Mutating a nanobody against a HypC/HybG/HupF family chaperone

The target is the HypC/HybG/HupF family hydrogenase formation chaperone from an Acidimicrobiaceae bacterium.

Target sequence: MCVSVLAKVLEVDGPVAWVDIAGQRRGYNALLFPEVTLGDRVLVHAGMVIQILDDNEAEEVEAAIKELQDIDKTWGQIDPVLESE

Starting nanobody, numbered sequentially along the chain: QVQLQESGGGLVQAGGSLRLSCAASEHLPSDYVDGWFRQAPGKEREFVAAIFLADGITYYADSVKGRFTISRDNAKRTQYLQMSSLKPEDTAVYYCAAIPTEFSPDPNKGSAYWGQGTQVTVSS

Structure prediction before any mutation:
């Protein structure tokens, strides 16, 4: 099961949005949202930008991610998110 | 070369429903996303809905959440957009698309495909 990833856009280069995820720069396909721009906070699924978030939405997603992390500590370890290196 | 054929557009009263279909001429690799976009006159094309072929997970633009549902019949190579509770602001040309999730530097891999568009008009 893939988990959506919250990221901040650092640069847009054609169809690619370069984002920051916890201090790591990664490139994702932004063809669903060609309007994406520097500073946007986005969700990524399966290598693609799938949502541009406003401040409230980003806070809600971050809280949901933290809740899942808390469940993981209670129920044992969930496998890390799989990403190409 | 994959070709996408759209159908199901038309004129409908506000509050009504339509189902759009988009058939692909060939099977798509599992690392593709089927999607719908729309463009009203004088506006930029905007994302409406997507369904990932690999896992069936769906995403929607905020403006259509709760009213539109995207689905896919893999055996028929066809995606559908069920539109309900239609509003005049949903009036647009709707385009289906099939988009690879990753870009390859190899020009022989992975192309995005677009339909010709189908008009949806919602009268008040």
């Amino acid at each position: 099961m893939c988990v959506s990833v919250l990221a901040k856009v650092l640069e847009v280069d054609g169809p690619v949005a370069w984002v920051d995820i916890a201090g790591q720069r990664r490139g994702y396909n932004a063809l669903l949202f060609p309007e994406v721009t520097l500073g946007d906070r986005v969700l990524v699924h399966a290598g693609m930008v799938i949502q541009i978030l406003d401040d409230n939405e980003a806070e809600e997603v971050e809280a949901a991610i933290k809740e899942l992390q808390d469940i993981d500590k209670t129920w044992g370890q969930i496998d890390p998110v799989l990403e190409s290196e | 070369q994959v070709q996408l054929q759209e159908s199901g557009g038309g004129l409908v009263q506000a509050g009504g429903s339509l189902r759009l279909s988009c058939a692909a001429s060939e099977h798509l690799p599992s690392d593709y996303v089927d999607g719908w976009f729309r463009q009203a006159p004088g506006k930029e094309r905007e994302f409406v809905a997507a369904i990932f072929l690999a896992d069936g997970i769906t995403y929607y633009a905020d403006s259509v959440k709760g009213r539109f549902t995207i689905s896919r019949d893999n055996a028929k190579r066809t995606q559908y957009l069920q539109m309900s509770s239609l509003k005049p602001e949903d009036t647009a040309v709707y385009y289906c698309a099939a988009i690879p999730t990753e870009f390859s530097p190899d020009p022989n891999k992975g192309s995005a495909y677009w339909g010709q568009g189908t008009q949806v008009t919602v009268s008040s």

Every structure and binding outcome here is a computational prediction, not a measurement.

Introducing G110P into the starting binder is predicted to raise binding. Neither glycine nor proline makes a steady target contact from this CDR3 position, and binder Phe103 loses its packing against target Leu31, so the contacts do not explain the gain. Proline restricts the backbone and may steady the loop. This mutant becomes the working design.

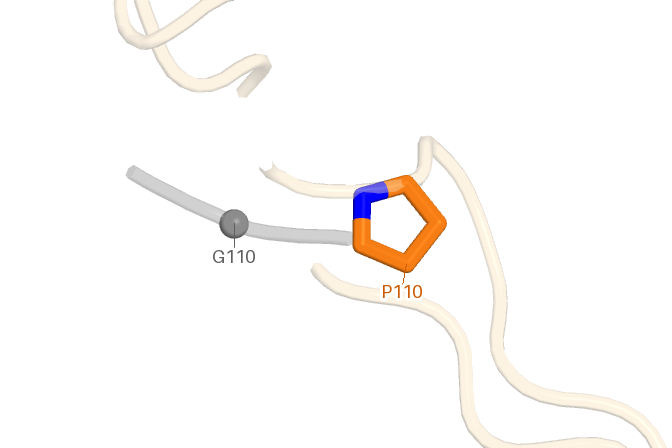
G110P, with the old binder laid onto the new pose, the old residue gray and the new one orange; target residues, blue in close-ups, are too distant to appear. Only one of the repeated predictions is pictured each time, with dashes for its possible hydrogen bonds; some don't hold up in repeat predictions, and the text doesn't count them.

The Y59F change seems to do little to predicted binding. Either ring at this CDR2 position lies against target His45 and Ile50, which suggests that the hydroxyl is dispensable. Binder Ile57 picks up contacts with target Met1 and His45 to no clear benefit. The working design keeps Tyr59.

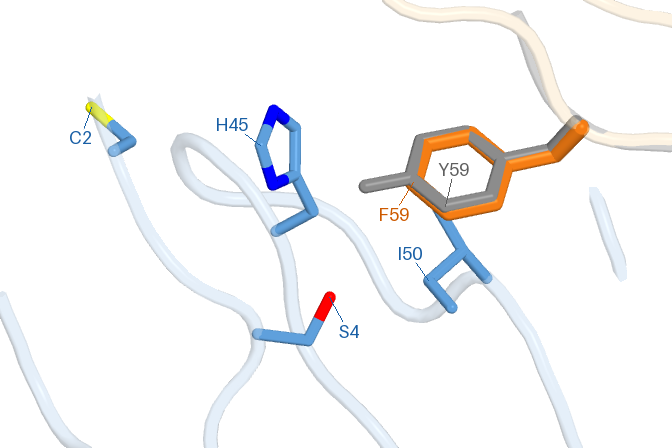
Y59F beside target Cys2, Ser4, His45 and Ile50.

With A54I, I57S, Y59F and F103L together, the modelled interaction is reinforced. In CDR2, Ile54 grazes target Cys2 and Ala46, where alanine has no steady contact. Ser57 rests against target His45 in place of isoleucine's contact with Cys2, and Phe59 keeps the packing on His45 and Ile50. In CDR3, the smaller Leu103 retains target Pro15 and Asn29 but gives up Val16. A closer fit around His45 may help, though no single mutation can be credited. All four are carried forward.

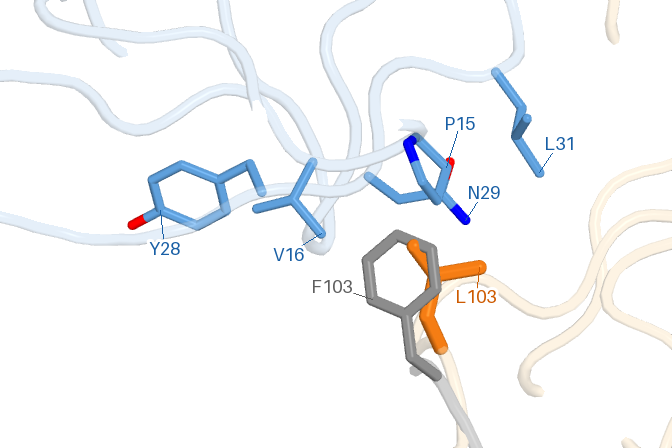
F103L among target Pro15, Val16, Tyr28, Asn29 and Leu31.

The next mutation is N108G, and the binder's predicted hold is neither tighter nor looser. This CDR3 position makes no lasting contact with the target as either residue. Asn108 stays.

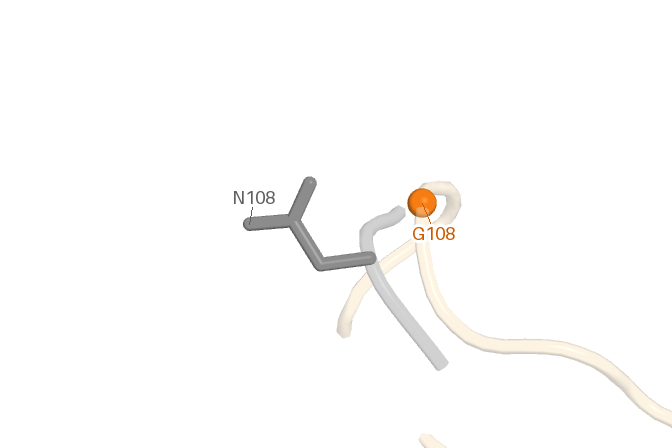
N108G, with no target residue near enough to draw.

If V33A, K109Y and S111I are introduced, binding is expected to improve. In CDR3, Ile111 lays a hydrophobic side chain on target Pro15 and Leu31, which serine does not engage, while position 109 still has no steady partner. In CDR1, Ala33 only brushes target Met48, which valine packs against. Binder Ile99 now reaches Met48, binder Thr101 hydrogen-bonds to the backbone of target Ala46, and binder Leu103 meets target Val16. A close approach between the negative charges of binder Asp62 and target Glu57 also disappears. Any of these could contribute, and all three mutations enter the working design.

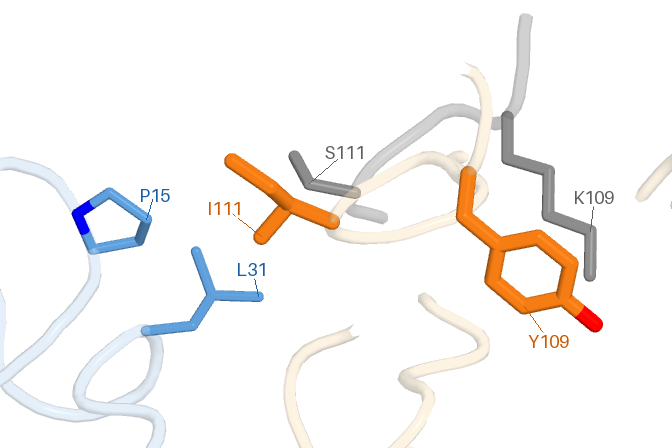
S111I and K109Y, shown with target Pro15 and Leu31.

With P100N introduced, the computed affinity falls. Both residues make a backbone hydrogen bond from CDR3 to target Asn29, and binder Leu103 even gains contacts with target Gly27 and Tyr28. The contacts leave the loss unexplained, and the mutant is set aside.

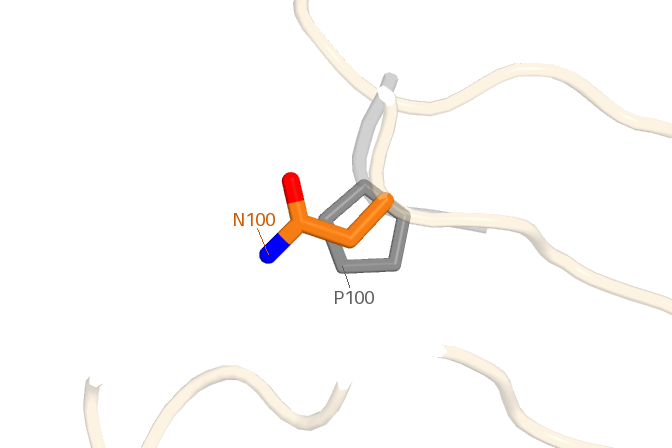
P100N, with no target residue close enough to show.

Introducing S57N and F59W is predicted to lower binding sharply. In the working design, Ser57 both hydrogen-bonds to and packs against target His45, whereas Asn57 hardly reaches it. The bulkier Trp59 keeps target Ile50 but loses His45. Both CDR2 mutations thus loosen contact with the same histidine, a plausible cause of the drop. Neither is kept.

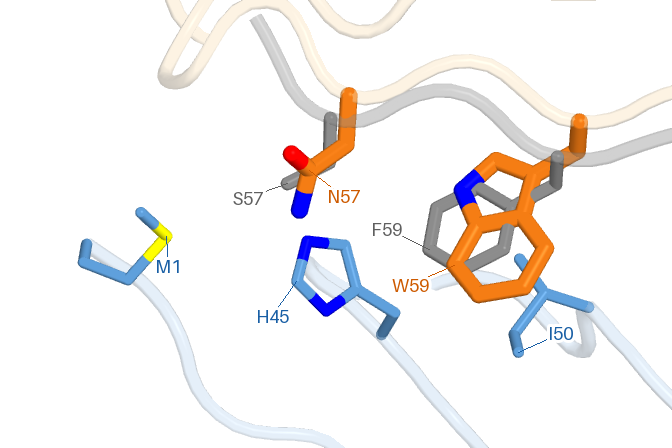
F59W and S57N near target Met1, His45 and Ile50.

The D55H and F59L changes seem to hurt predicted binding. In CDR2, His55 touches target Cys2 but lacks the hydrogen bond that aspartate makes to target His45. Leu59 holds only target Ile50. Binder Phe52 loses its packing on His45, binder Ser57 loses its hydrogen bond to it, and framework Phe47 parts from target Phe33. The cluster around the histidine appears to come apart, and the working design is unchanged.

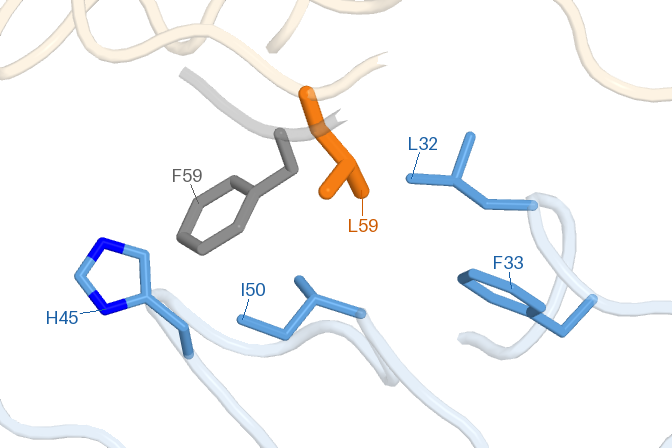
F59L with target Leu32, Phe33, His45 and Ile50.

Due to D55E, F59H, I99R and I111V, the modelled interaction is severely undermined. The mutant cannot be placed reliably on the target, so its contacts are unknown. The replaced residues engage target His45 and Ile50 from CDR2, and Pro15, Leu31 and Met48 from CDR3. A charged arginine beside hydrophobic Leu31 and Met48 is one suspect, but its effect is not isolated. All four are dropped.

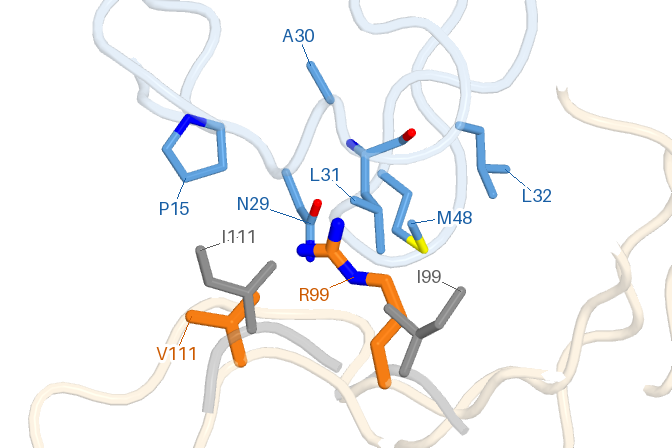
I99R and I111V, laid onto the earlier design's pose, near target Pro15, Leu31, Leu32 and Met48.

The mutations are now A33I and T101D, and the predicted hold is far looser. Ile33 packs against target Met48 more fully than alanine does. Asp101 also touches Met48 but loses threonine's hydrogen bond to the backbone of target Ala46, possibly leaving a charge unpaired against a nonpolar surface. Binder Trp114 leaves target Leu31, and binder Asp62 again approaches target Glu57. Crowding at position 33 could also matter. The pair is discarded.

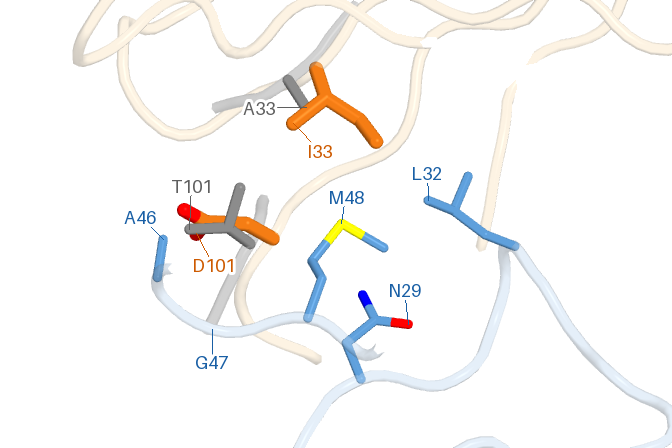
T101D and A33I around target Asn29, Leu32, Ala46, Gly47 and Met48.

If F52W, D55E, S57N and F59A are introduced into CDR2, binding is expected to weaken greatly. Glu55 and Asn57 still hydrogen-bond to target His45, but positions 52, 57 and 59 all stop packing against it. Trp52 retains target Ala46, Met48 and Ile50, while the small Ala59 has no steady contact at all. Binder Thr101 also loses its bond to target Ala46. New packing elsewhere does not compensate, and hydrogen bonds to His45 appear insufficient alone. The working design stands.

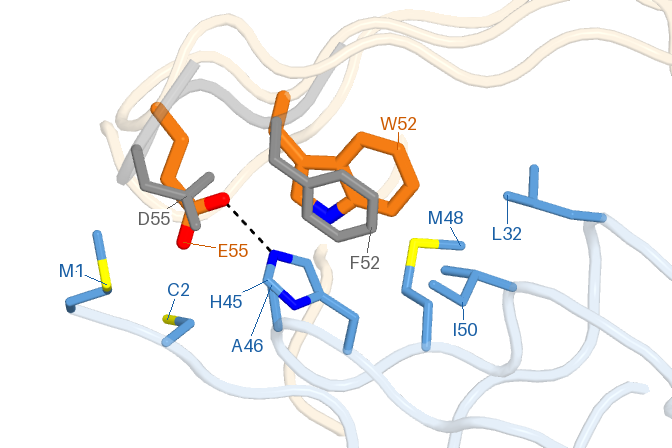
F52W and D55E beside target Cys2, His45, Ala46, Met48 and Ile50.

With D55F and T101Y introduced, the computed affinity falls steeply. No dependable pose emerges. Large rings replace two short side chains that hydrogen-bond to target His45 and the Ala46 backbone, so lost bonds and crowding are both plausible causes. Neither mutation is retained.

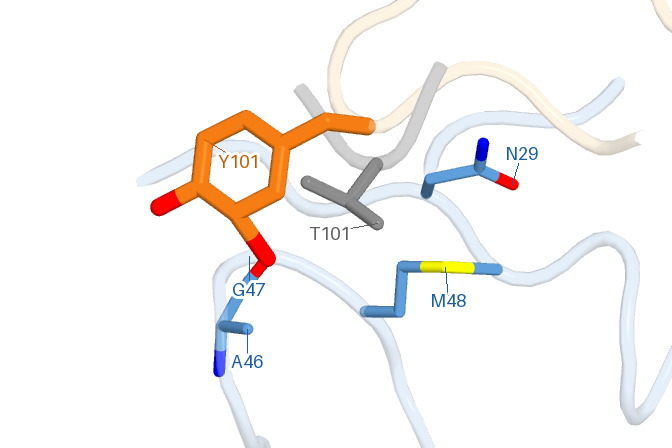
T101Y with target Asn29, Ala46, Gly47 and Met48.

Introducing S30D is predicted to leave binding essentially intact. Neither residue at this CDR1 position engages the target steadily, so the added charge has no evident partner. Ser30 remains.

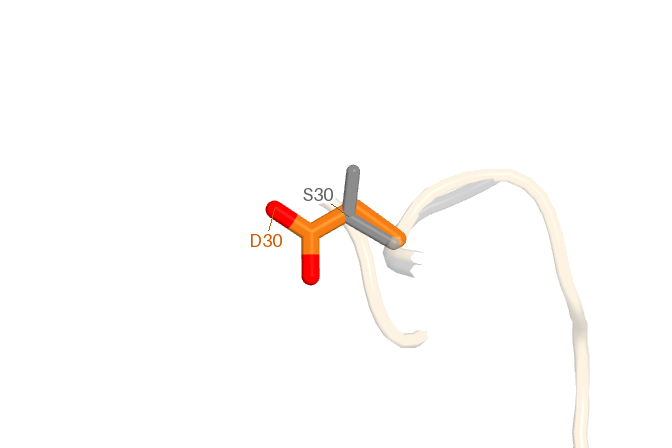
S30D, with no target residue within drawing range.

The P100N and P107T changes together seem to help predicted binding. Asn100 keeps the backbone hydrogen bond to target Asn29, and position 107 has no steady target contact before or after. Binder Tyr109, however, now hydrogen-bonds to target Asp13 and packs against Asp13 and Val16. Meanwhile, binder Ile99 and Trp114 release target Leu31, and binder Ile111 releases target Pro15. Since P100N alone does worse on the same background, P107T makes the difference, though whether it needs Asn100 is untested. Replacing the prolines may let CDR3 settle differently. Both mutations join the working design.

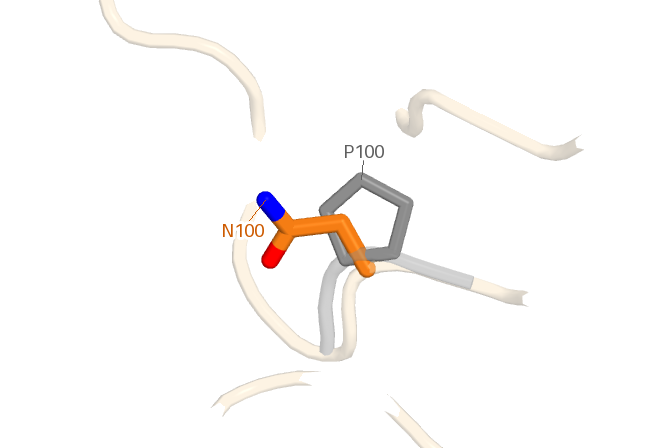
P100N in the double mutant, with no target residue near enough to appear.

Due to I54F, F59Y, I99L and Y109P, the modelled interaction is strongly undermined. Pro109 loses tyrosine's hydrogen bond to target Asp13 and its packing on Asp13, Pro15 and Val16. Phe54 loses isoleucine's light touch on target Cys2 and Ala46. Tyr59 keeps target His45 and Ile50, and Leu99 adds target Leu31 and Leu32 to its Met48 contact. Losing Tyr109 is the most visible explanation, though it is not isolated. The mutant is dropped.

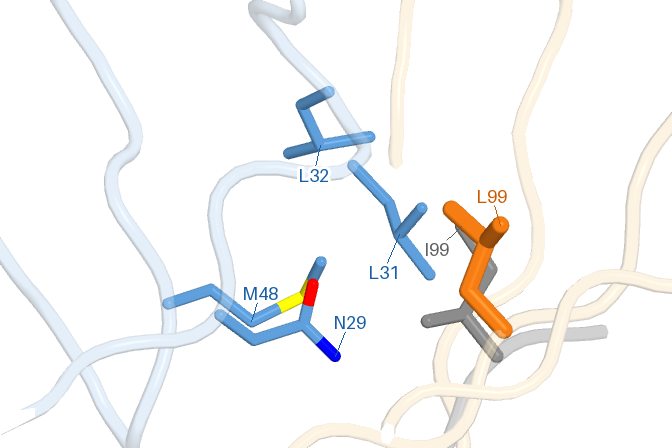
I99L among target Asn29, Leu31, Leu32 and Met48.

The next mutant carries F59S, L103F and A112N, and its predicted hold is much looser. Ser59 trades ring packing on target His45 and Ile50 for a hydrogen bond to the Ile50 backbone. Phe103 keeps target Val16 and Asn29 but loses Gly27, and CDR3 position 112 only skims target Leu31 either way. Binder Ile99 regains Leu31, but binder Tyr109 comes away from target Asp13 and Val16. Losses in both loops probably contribute, and none of these mutations is kept.

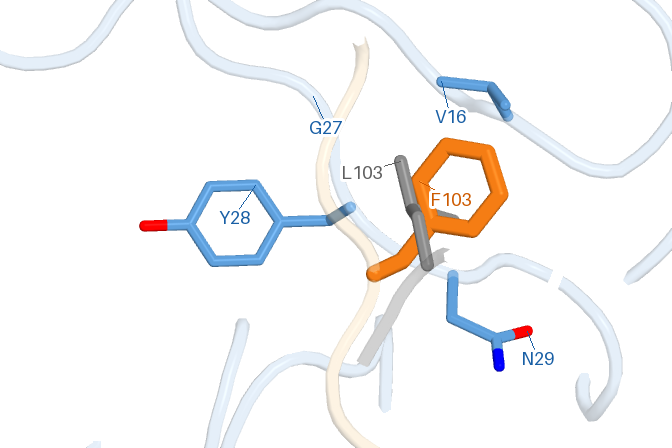
L103F beside target Val16, Gly27, Tyr28 and Asn29.

The best design overall carries V33A, A54I, I57S, Y59F, P100N, F103L, P107T, K109Y, G110P and S111I. It is predicted to bind far better than the start, with moderate confidence in the modelled interface.

Final sequence: QVQLQESGGGLVQAGGSLRLSCAASEHLPSDYADGWFRQAPGKEREFVAAIFLIDGSTFYADSVKGRFTISRDNAKRTQYLQMSSLKPEDTAVYYCAAINTELSPDTNYPIAYWGQGTQVTVSS

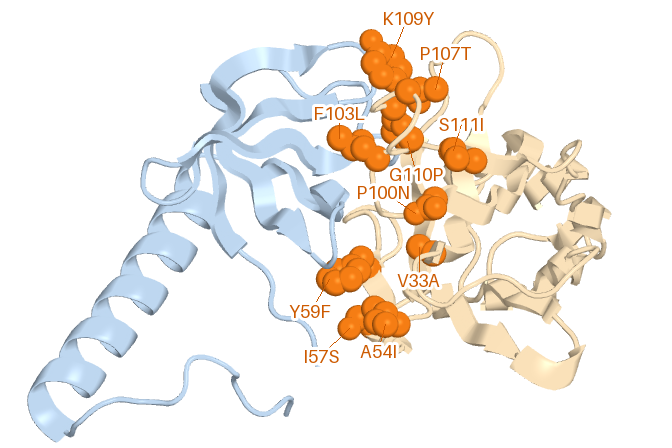
The whole final complex, with the target pale blue, the binder pale orange and the side chains that differ from the start as orange spheres.

The predictions favor a binder that surrounds target His45 and Ile50 with both packing and hydrogen bonds. CDR2 supplies these through Phe52, the short acidic Asp55 and phenylalanine or tyrosine at 59, with a small serine at 57. Framework Phe37 and Phe47 cover target Leu32. In CDR3, hydrophobic Ile99 and small, hydroxyl-bearing Thr101 sit on target Met48, with Thr101 bonding to the Ala46 backbone and the backbone of residue 100 to target Asn29. Binder Leu103, Tyr109 and Pro110 cover the patch around target Pro15 and Val16, where the tyrosine also bonds to Asp13.

The predictions disfavor mutants that strip packing from target His45, put small, aliphatic or oversized residues at binder position 59, bring charge to 99, bring charge or bulk to 101, or pull Tyr109 off the target. These warnings come from combined mutations, so each is an inference. Loop positions with no steady target contact can still change the predicted outcome, and prolines in CDR3 are best judged together with their neighbors.